Q: The target is a phage head-tail adaptor from Cellulosilyticum: MRYIKFTLEQLVRVQDALGQWKESWEPIQDISVATSSKLYSTVTDDAVYRKYAPTGITMFKGFEKRGTYRILNNDITYEVQSFNTDSRITQLLLKEVVMSE

The starting design is a 63-residue minibinder: HNMTEAEKAALRARLEKEFDRLMGIAQRGPIANYERKDESKSPAQIRVLDRLYDILMQLLALQ

Predicted complex (target, then binder):
């Protein structure tokens, strides 16, 4: 089990000096997330080459239902695809962000 | 507070093994369907998540 610290960031809209709305990632706080080493496969139409779909759990409960989030550290960035805060512990569905795309 | 380092390490190992097992079970549930607001977690899934919480609290206490 790996319980690893990440920076939690929320996507926000900010208005620039020209009055145009832009999206920006705002650091909220550090959270610890236990990510799974086990495979959650997503099987689509035609492929055996499907990658693992990482999941996590965390004690952080401050996710807003309509908010868009990511978690990151020096090694990896995950988009938070979904979160469920209905239990004492929060379940996360994650997607790794690939830097070279 | 009076546990030896060996006793702490043994307990930690047991808790981590149980955590990995339960995490595998929790991942097979409908974790990704947070958009279905008309469906609650099953009692079995709730028990798994509650146990995961308890294990995390114990592991943090053993740091």
């Amino acid at each position: 089990m790996r319980y690893i610290k990440f920076t939690l960031e929320q996507l926000v809209r900010v208005q620039d000096a020209l009055g145009q709305w832009k999206e920006s990632w705002e650091p909220i706080q550090d959270i610890s997330v236990a990510t799974s080493s086990k495979l959650y496969s997503t099987v689509t139409d035609d492929a055996v080459y499907r990658k693992y779909a990482p999941t996590g759990i965390t004690m952080f409960k401050g996710f807003e239902k309509r908010g868009t989030y990511r978690i990151l550290n020096n090694d990896i960035t995950y988009e938070v695809q979904s979160f469920n805060t209905d239990s004492r512990i929060t379940q996360l569905l994650l997607k790794e962000v690939v830097m070279s795309e | 507070h009076n546990m030896t380092e060996a006793e702490k390490a043994a307990l930690r190992a047991r808790l981590e093994k149980e955590f990995d097992r339960l995490m595998g079970i929790a991942q097979r549930g409908p974790i990704a369907n947070y958009e279905r607001k008309d469906e609650s977690k099953s009692p079995a899934q709730i028990r798994v998540l509650d146990r995961l919480y308890d294990i995390l609290m114990q592991l943090l206490a053993l740091q």

Where do they meet?

A: Two binder helices and their connecting loop lie against target strands bearing Tyr3, Ile57, Ile89 and Gln91, with the target's loop residues Met1, Ser36 and Arg88 alongside. All structures and outcomes here are computed, and none comes from an assay. Each mutant is built on and compared with the reference, the best design so far.

Q: Binder Arg28, in the first helix, grazes target Tyr40, and loop residue Lys41 brushes target Asn84, Asp86, Ser87 and Gln91. Is R28K with K41E worth pursuing?

A: Not for binding, which is predicted to be unchanged. The pose shifts, Lys28 has no lasting contact and Glu41 hydrogen-bonds to target Asn84. Lost packing on target Ile57 may offset the new bonding.

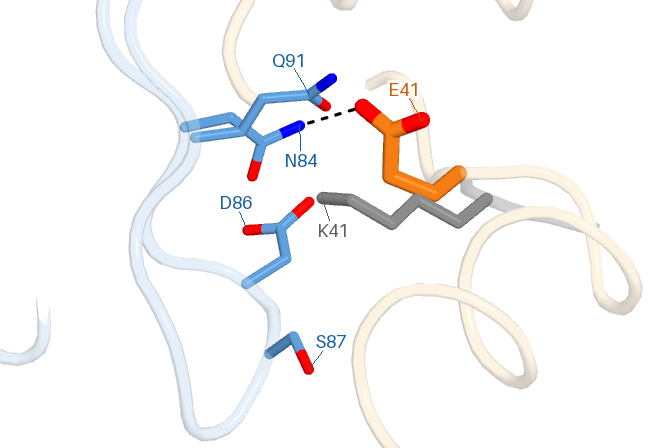
K41E near target Asn84, Asp86, Ser87 and Gln91, with the old side chain gray, the new one orange and target residues blue. In every panel, a dashed line is a polar contact in that particular model; a bond that most other predictions lack is treated as absent in the text.

Q: Binder Tyr34, in the first helix, rests on target Gln91. Is Y34F expected to enhance or reduce affinity?

A: Expected to do neither. Phe34 reaches target Thr55, Gln91, Leu92 and Leu93, and its backbone bonds to target Ser82. The hydroxyl seems dispensable.

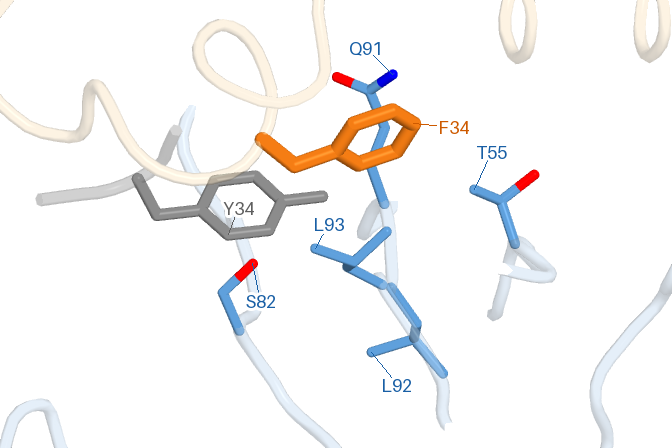
Y34F near target Thr55, Ser82 and Gln91, with the old binder laid onto the new pose.

Q: Binder Gln27 hydrogen-bonds to target Ser36 and Thr55, while Met57, in the second helix, touches target Met59. How does Q27W with M57L change affinity?

A: It probably leaves it unchanged. Trp27 covers target Tyr40, Thr55, Gly56, Ile57 and Gln91, perhaps trading hydrogen bonds evenly for packing. Leu57 keeps the old contact.

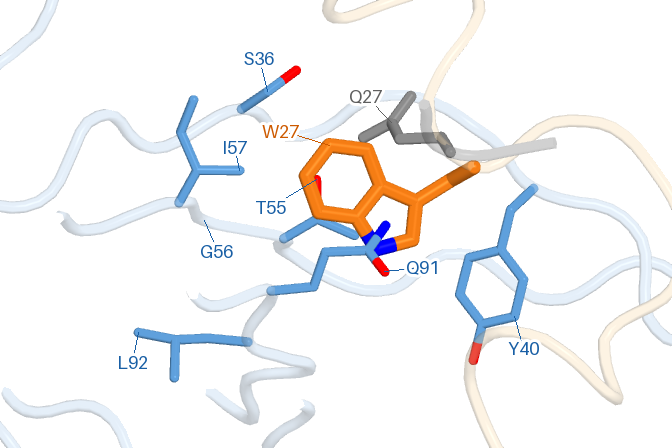
Q27W near target Ser36, Tyr40, Thr55 and Gln91.

Q: Binder Leu56 nestles against target Tyr3, Ile57, Met59 and Ile89. I need a binder at least as good as the reference. Does L56I clear that bar?

A: Yes, it is predicted to match it. The isoleucine misses target Ile89 but keeps the rest, so this greasy patch apparently accepts either shape.

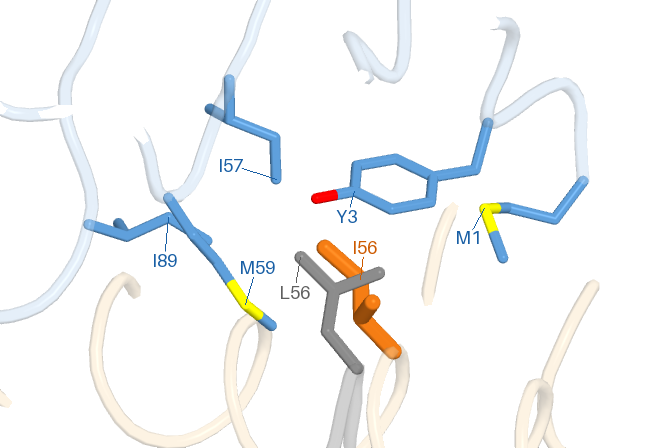
L56I among target Tyr3, Ile57, Met59 and Ile89.

Q: Is R28Q, replacing the binder arginine that skims target Tyr40, an upgrade?

A: No, it is a predicted sideways move. Gln28 finds no steady partner, suggesting that the charge here contributes little.

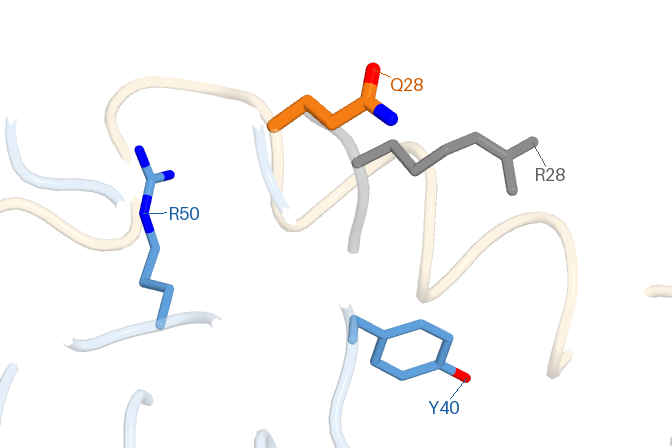
R28Q near target Tyr40 and Arg50.

Q: Binder Leu59, near the end of the second helix, leans on target Met1. Is L59E worth pursuing?

A: Not for binding, which is computed to be about the same. Glu59 still touches target Met1, plausibly through its carbon stem.

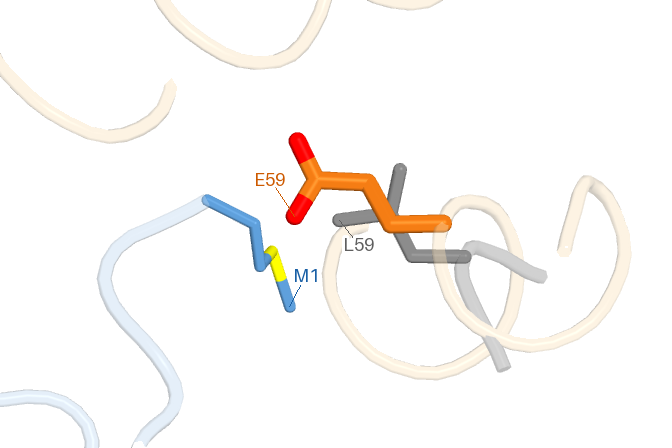
L59E beside target Met1.

Q: In the same helix, binder Asp50 forms a salt bridge with target Arg88, and Leu52 contacts target Ile57. Is D50Y with L52E expected to enhance or reduce affinity?

A: Expected to reduce it, and no reliable pose emerges. Losing the salt bridge or placing a charge beside a hydrophobic residue could each be responsible.

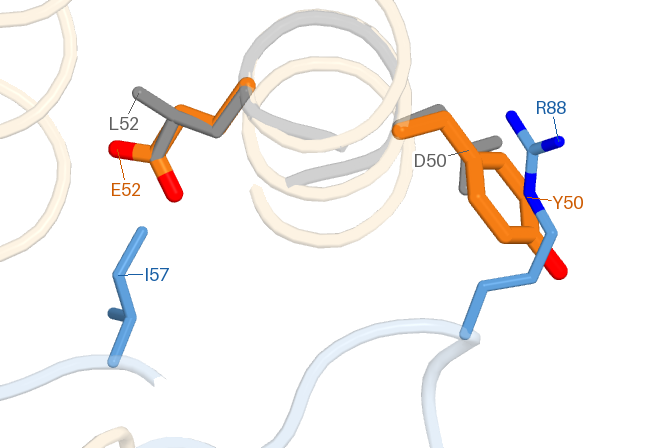
D50Y and L52E near target Arg88 and Ile57, with the mutant laid onto the earlier design's pose.

Q: Binder Gln27 bonds to target Ser36 and Thr55, and Lys41 only skirts the target's Asn84 to Gln91 stretch. How does Q27H with K41Y change affinity?

A: It probably raises it greatly, and this mutant becomes the reference. In a shifted pose, His27 lies on target Thr55 and bonds to the backbone of target Ala53. Tyr41 packs against target Asn84 and Asp86, hydrogen-bonding to Asp86 and Gln91. Binder Glu16, Asp20 and Ala26 gain bonds to target Met1, Ser36 and Gln91, respectively. Rings that both pack and bond may settle the binder, though neither substitution can be credited alone.

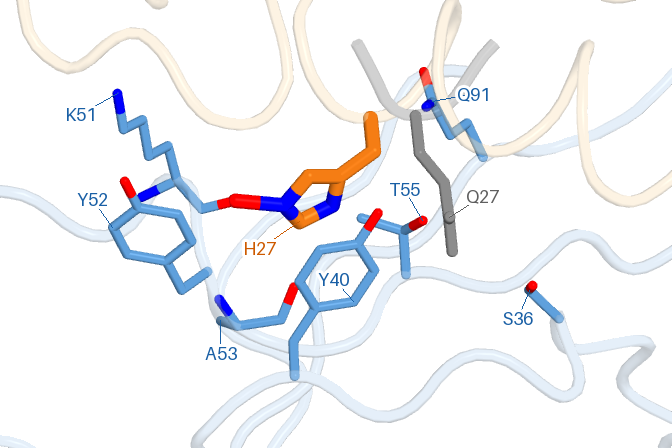
Q27H near target Ser36, Ala53 and Thr55.

Q: Binder Leu49, in the second helix, sits against target Ser87, Ile89 and Gln91. Is L49E at least as good as the reference?

A: No, it is predicted to fall far short, with no dependable pose. Burying a carboxylate against target Ile89 is probably costly.

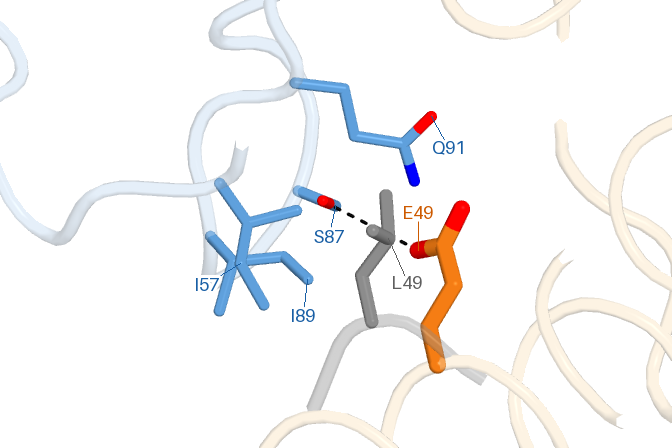
L49E near target Ser87, Ile89 and Gln91.

Q: Binder Ile31, in the first helix, touches target Ser82, Phe83, Gln91 and Leu93. Is I31V an upgrade?

A: No, it is a predicted downgrade. Val31 keeps those neighbors, adds target Leu92 and makes a backbone bond to target Ser82, while binder Asp50 loses its bond to the backbone of target Arg88. The contacts do not clearly explain the decline.

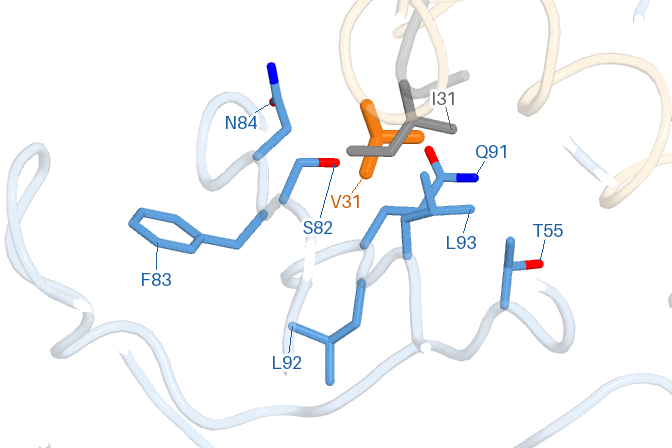
I31V near target Ser82, Phe83, Gln91 and Leu93.

Q: Binder Asp54, in the second helix, makes a salt bridge with target Arg88. Is D54S worth pursuing?

A: No, it is predicted to bind far worse. Ser54, short and neutral, no longer engages the target, which suggests that the charge pair is an important anchor.

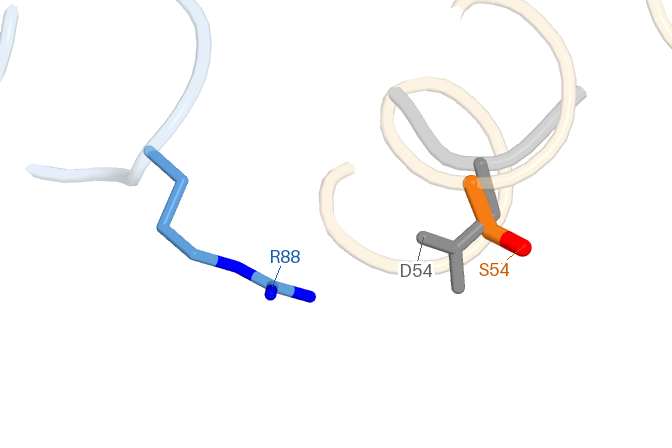
D54S opposite target Arg88.

Q: Binder Leu60 rests on target Tyr3. Is L60W expected to enhance or reduce affinity?

A: Expected to reduce it. Trp60 holds no steady contact, and binder Glu16 loses its bond to target Met1. The indole may be too bulky to sit where leucine does.

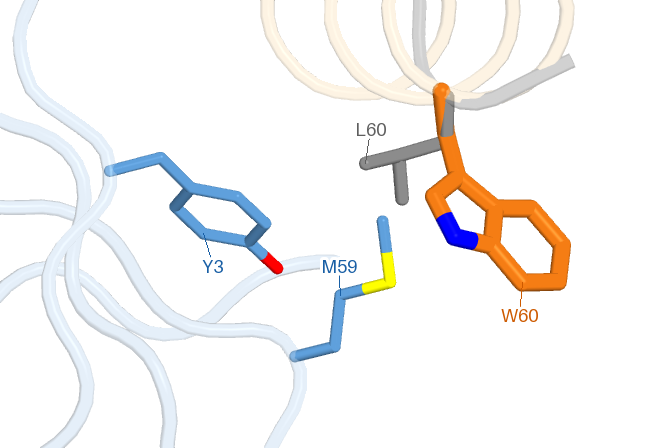
L60W near target Tyr3 and Met59.

Q: Binder Gly24 lies just within reach of target Tyr40, as Leu52 does of target Ile57. How does G24A with L52R change affinity?

A: It probably lowers it sharply, leaving no trustworthy pose. Both mutants with a charge at binder position 52 fare poorly, hinting that it should stay nonpolar, but each carries another substitution, and here the methyl added at 24 could also crowd the interface.

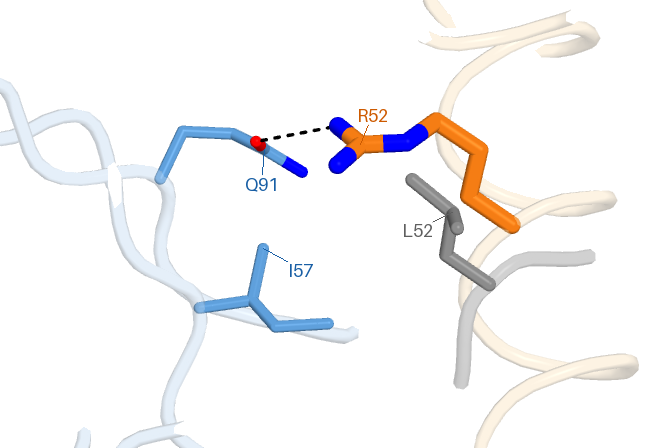
L52R near target Ile57 and Gln91.

Q: Binder Leu59 still leans on target Met1. Does L59R at least match the reference?

A: No, it is predicted to fall far short. Arg59 keeps that contact, but binder Asp20 and Asp50 lose bonds to target Ser36 and Arg88, respectively. Glutamate is tolerated here in the starting design, so the trouble may be positive charge or length rather than polarity itself.

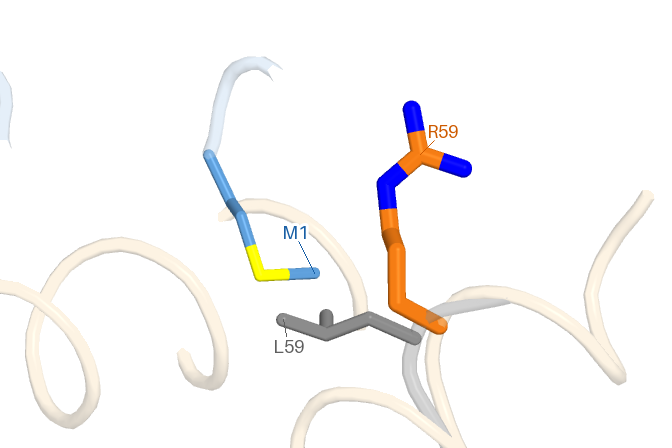
L59R beside target Met1.

Q: In the first helix, binder Phe19 covers target Met1, Ala34, Thr35 and Ile57, and Asp20 bonds to target Ser36. Is F19I with D20V an upgrade?

A: No, it is a large predicted downgrade. The pose moves, and both new side chains reach only target Met1. Losing the ring's broad packing, the hydrogen bond or both is the likely cause.

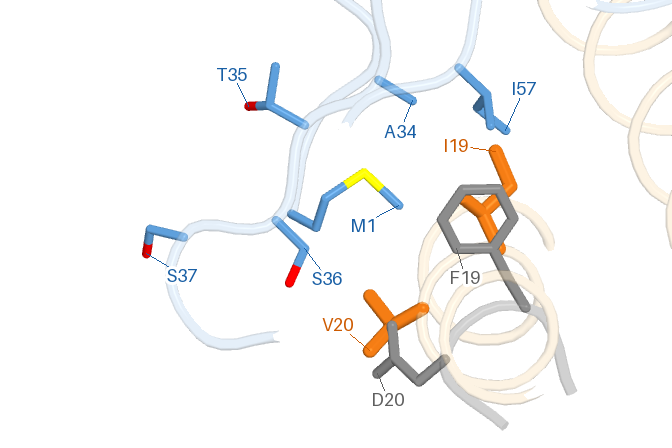
F19I and D20V near target Met1, Ala34, Ser36 and Ile57.

Q: Binder Pro30, in the first helix, has no steady contact with the target. Is P30M worth pursuing?

A: Yes, it is predicted to bind better and becomes the reference, retaining His27 and Tyr41. Met30 spreads over target Ser82, Phe83, Gln91, Leu92 and Leu93, taking over much of binder Ile31's role, while binder Tyr34 settles on target Ser82 and Leu93. The long, flexible side chain seems to suit this surface, and removing proline may also relax the helix.

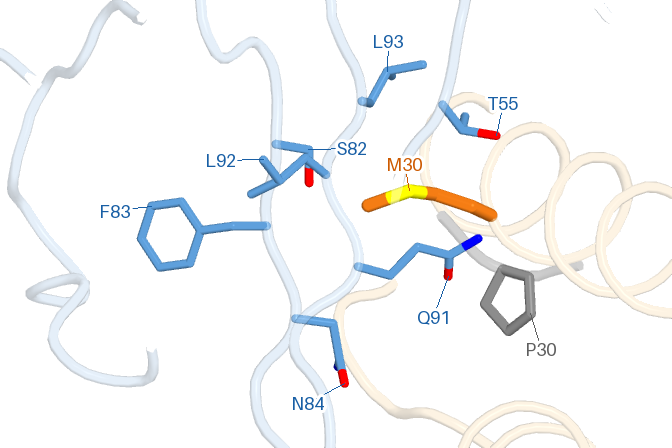
P30M near target Ser82, Phe83, Gln91, Leu92 and Leu93.

Q: Binder Phe19 now touches target Met1 and Ile57, and Met30 spans that patch around target Leu93. Is F19Y with M30L expected to enhance or reduce affinity?

A: Expected to reduce it. Tyr19 loses target Ile57, and Leu30 contacts target Thr55, Gln91 and Leu93 but misses Ser82, Phe83 and Leu92. Either the added hydroxyl or leucine's shorter reach could be to blame.

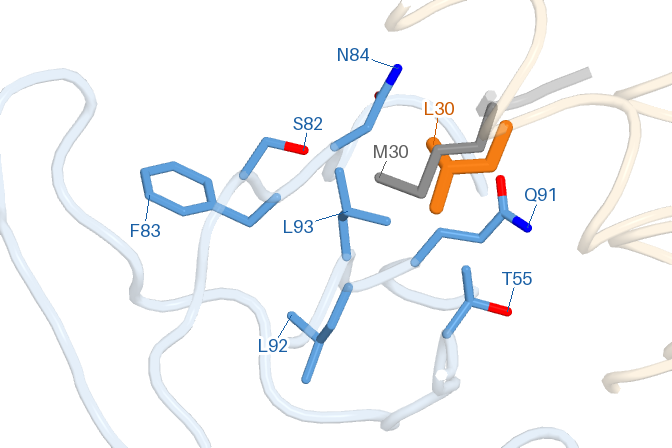
M30L near target Thr55, Phe83, Gln91 and Leu93.

Q: Binder Glu35, in the first helix, stays clear of the target, and Met57 touches target Met59. How does E35D with M57I change affinity?

A: It probably leaves it unchanged, so the reference stays. Asp35 also stays clear and Ile57 keeps the contact, so these conservative swaps apparently disturb little.

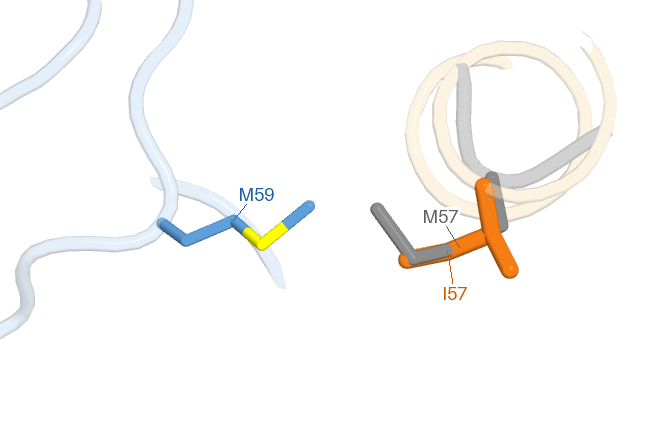
M57I beside target Met59.

Q: Which design is best overall?

A: The one carrying Q27H, P30M and K41Y, which has a confidently modelled interface and is predicted to bind far better than the start: HNMTEAEKAALRARLEKEFDRLMGIAHRGMIANYERKDESYSPAQIRVLDRLYDILMQLLALQ

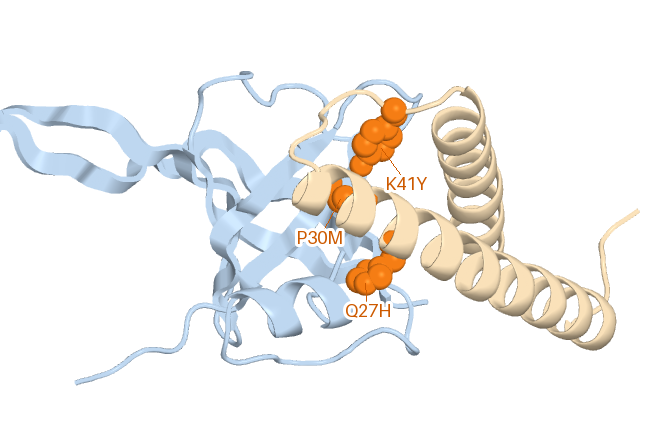
The final complex, with the target pale blue, the binder pale orange and side chains that differ from the start as orange spheres.

Q: What does this target want from a binder?

A: The predictions favor a hydrophobic face with polar anchors. On the binder, that means leucine at 49 against target Ile89, an acid at 54 for target Arg88, and methionine at 30 across target Phe83 and Leu93, with isoleucine rather than valine at 31. They favor His27 and Tyr41 together, bonding to target Thr55 and Gln91, and keeping Phe19 and Asp20 near target Met1 and Ser36. Aliphatic side chains suit binder positions 56, 57 and 60, facing target Tyr3 and Met59, while 28 and 35 look permissive.

They disfavor an acid at binder position 49, losing the acid at 54, arginine at 59 and tryptophan at 60. Charge at 52 and replacing Asp50 also look risky, though that evidence comes only from paired substitutions.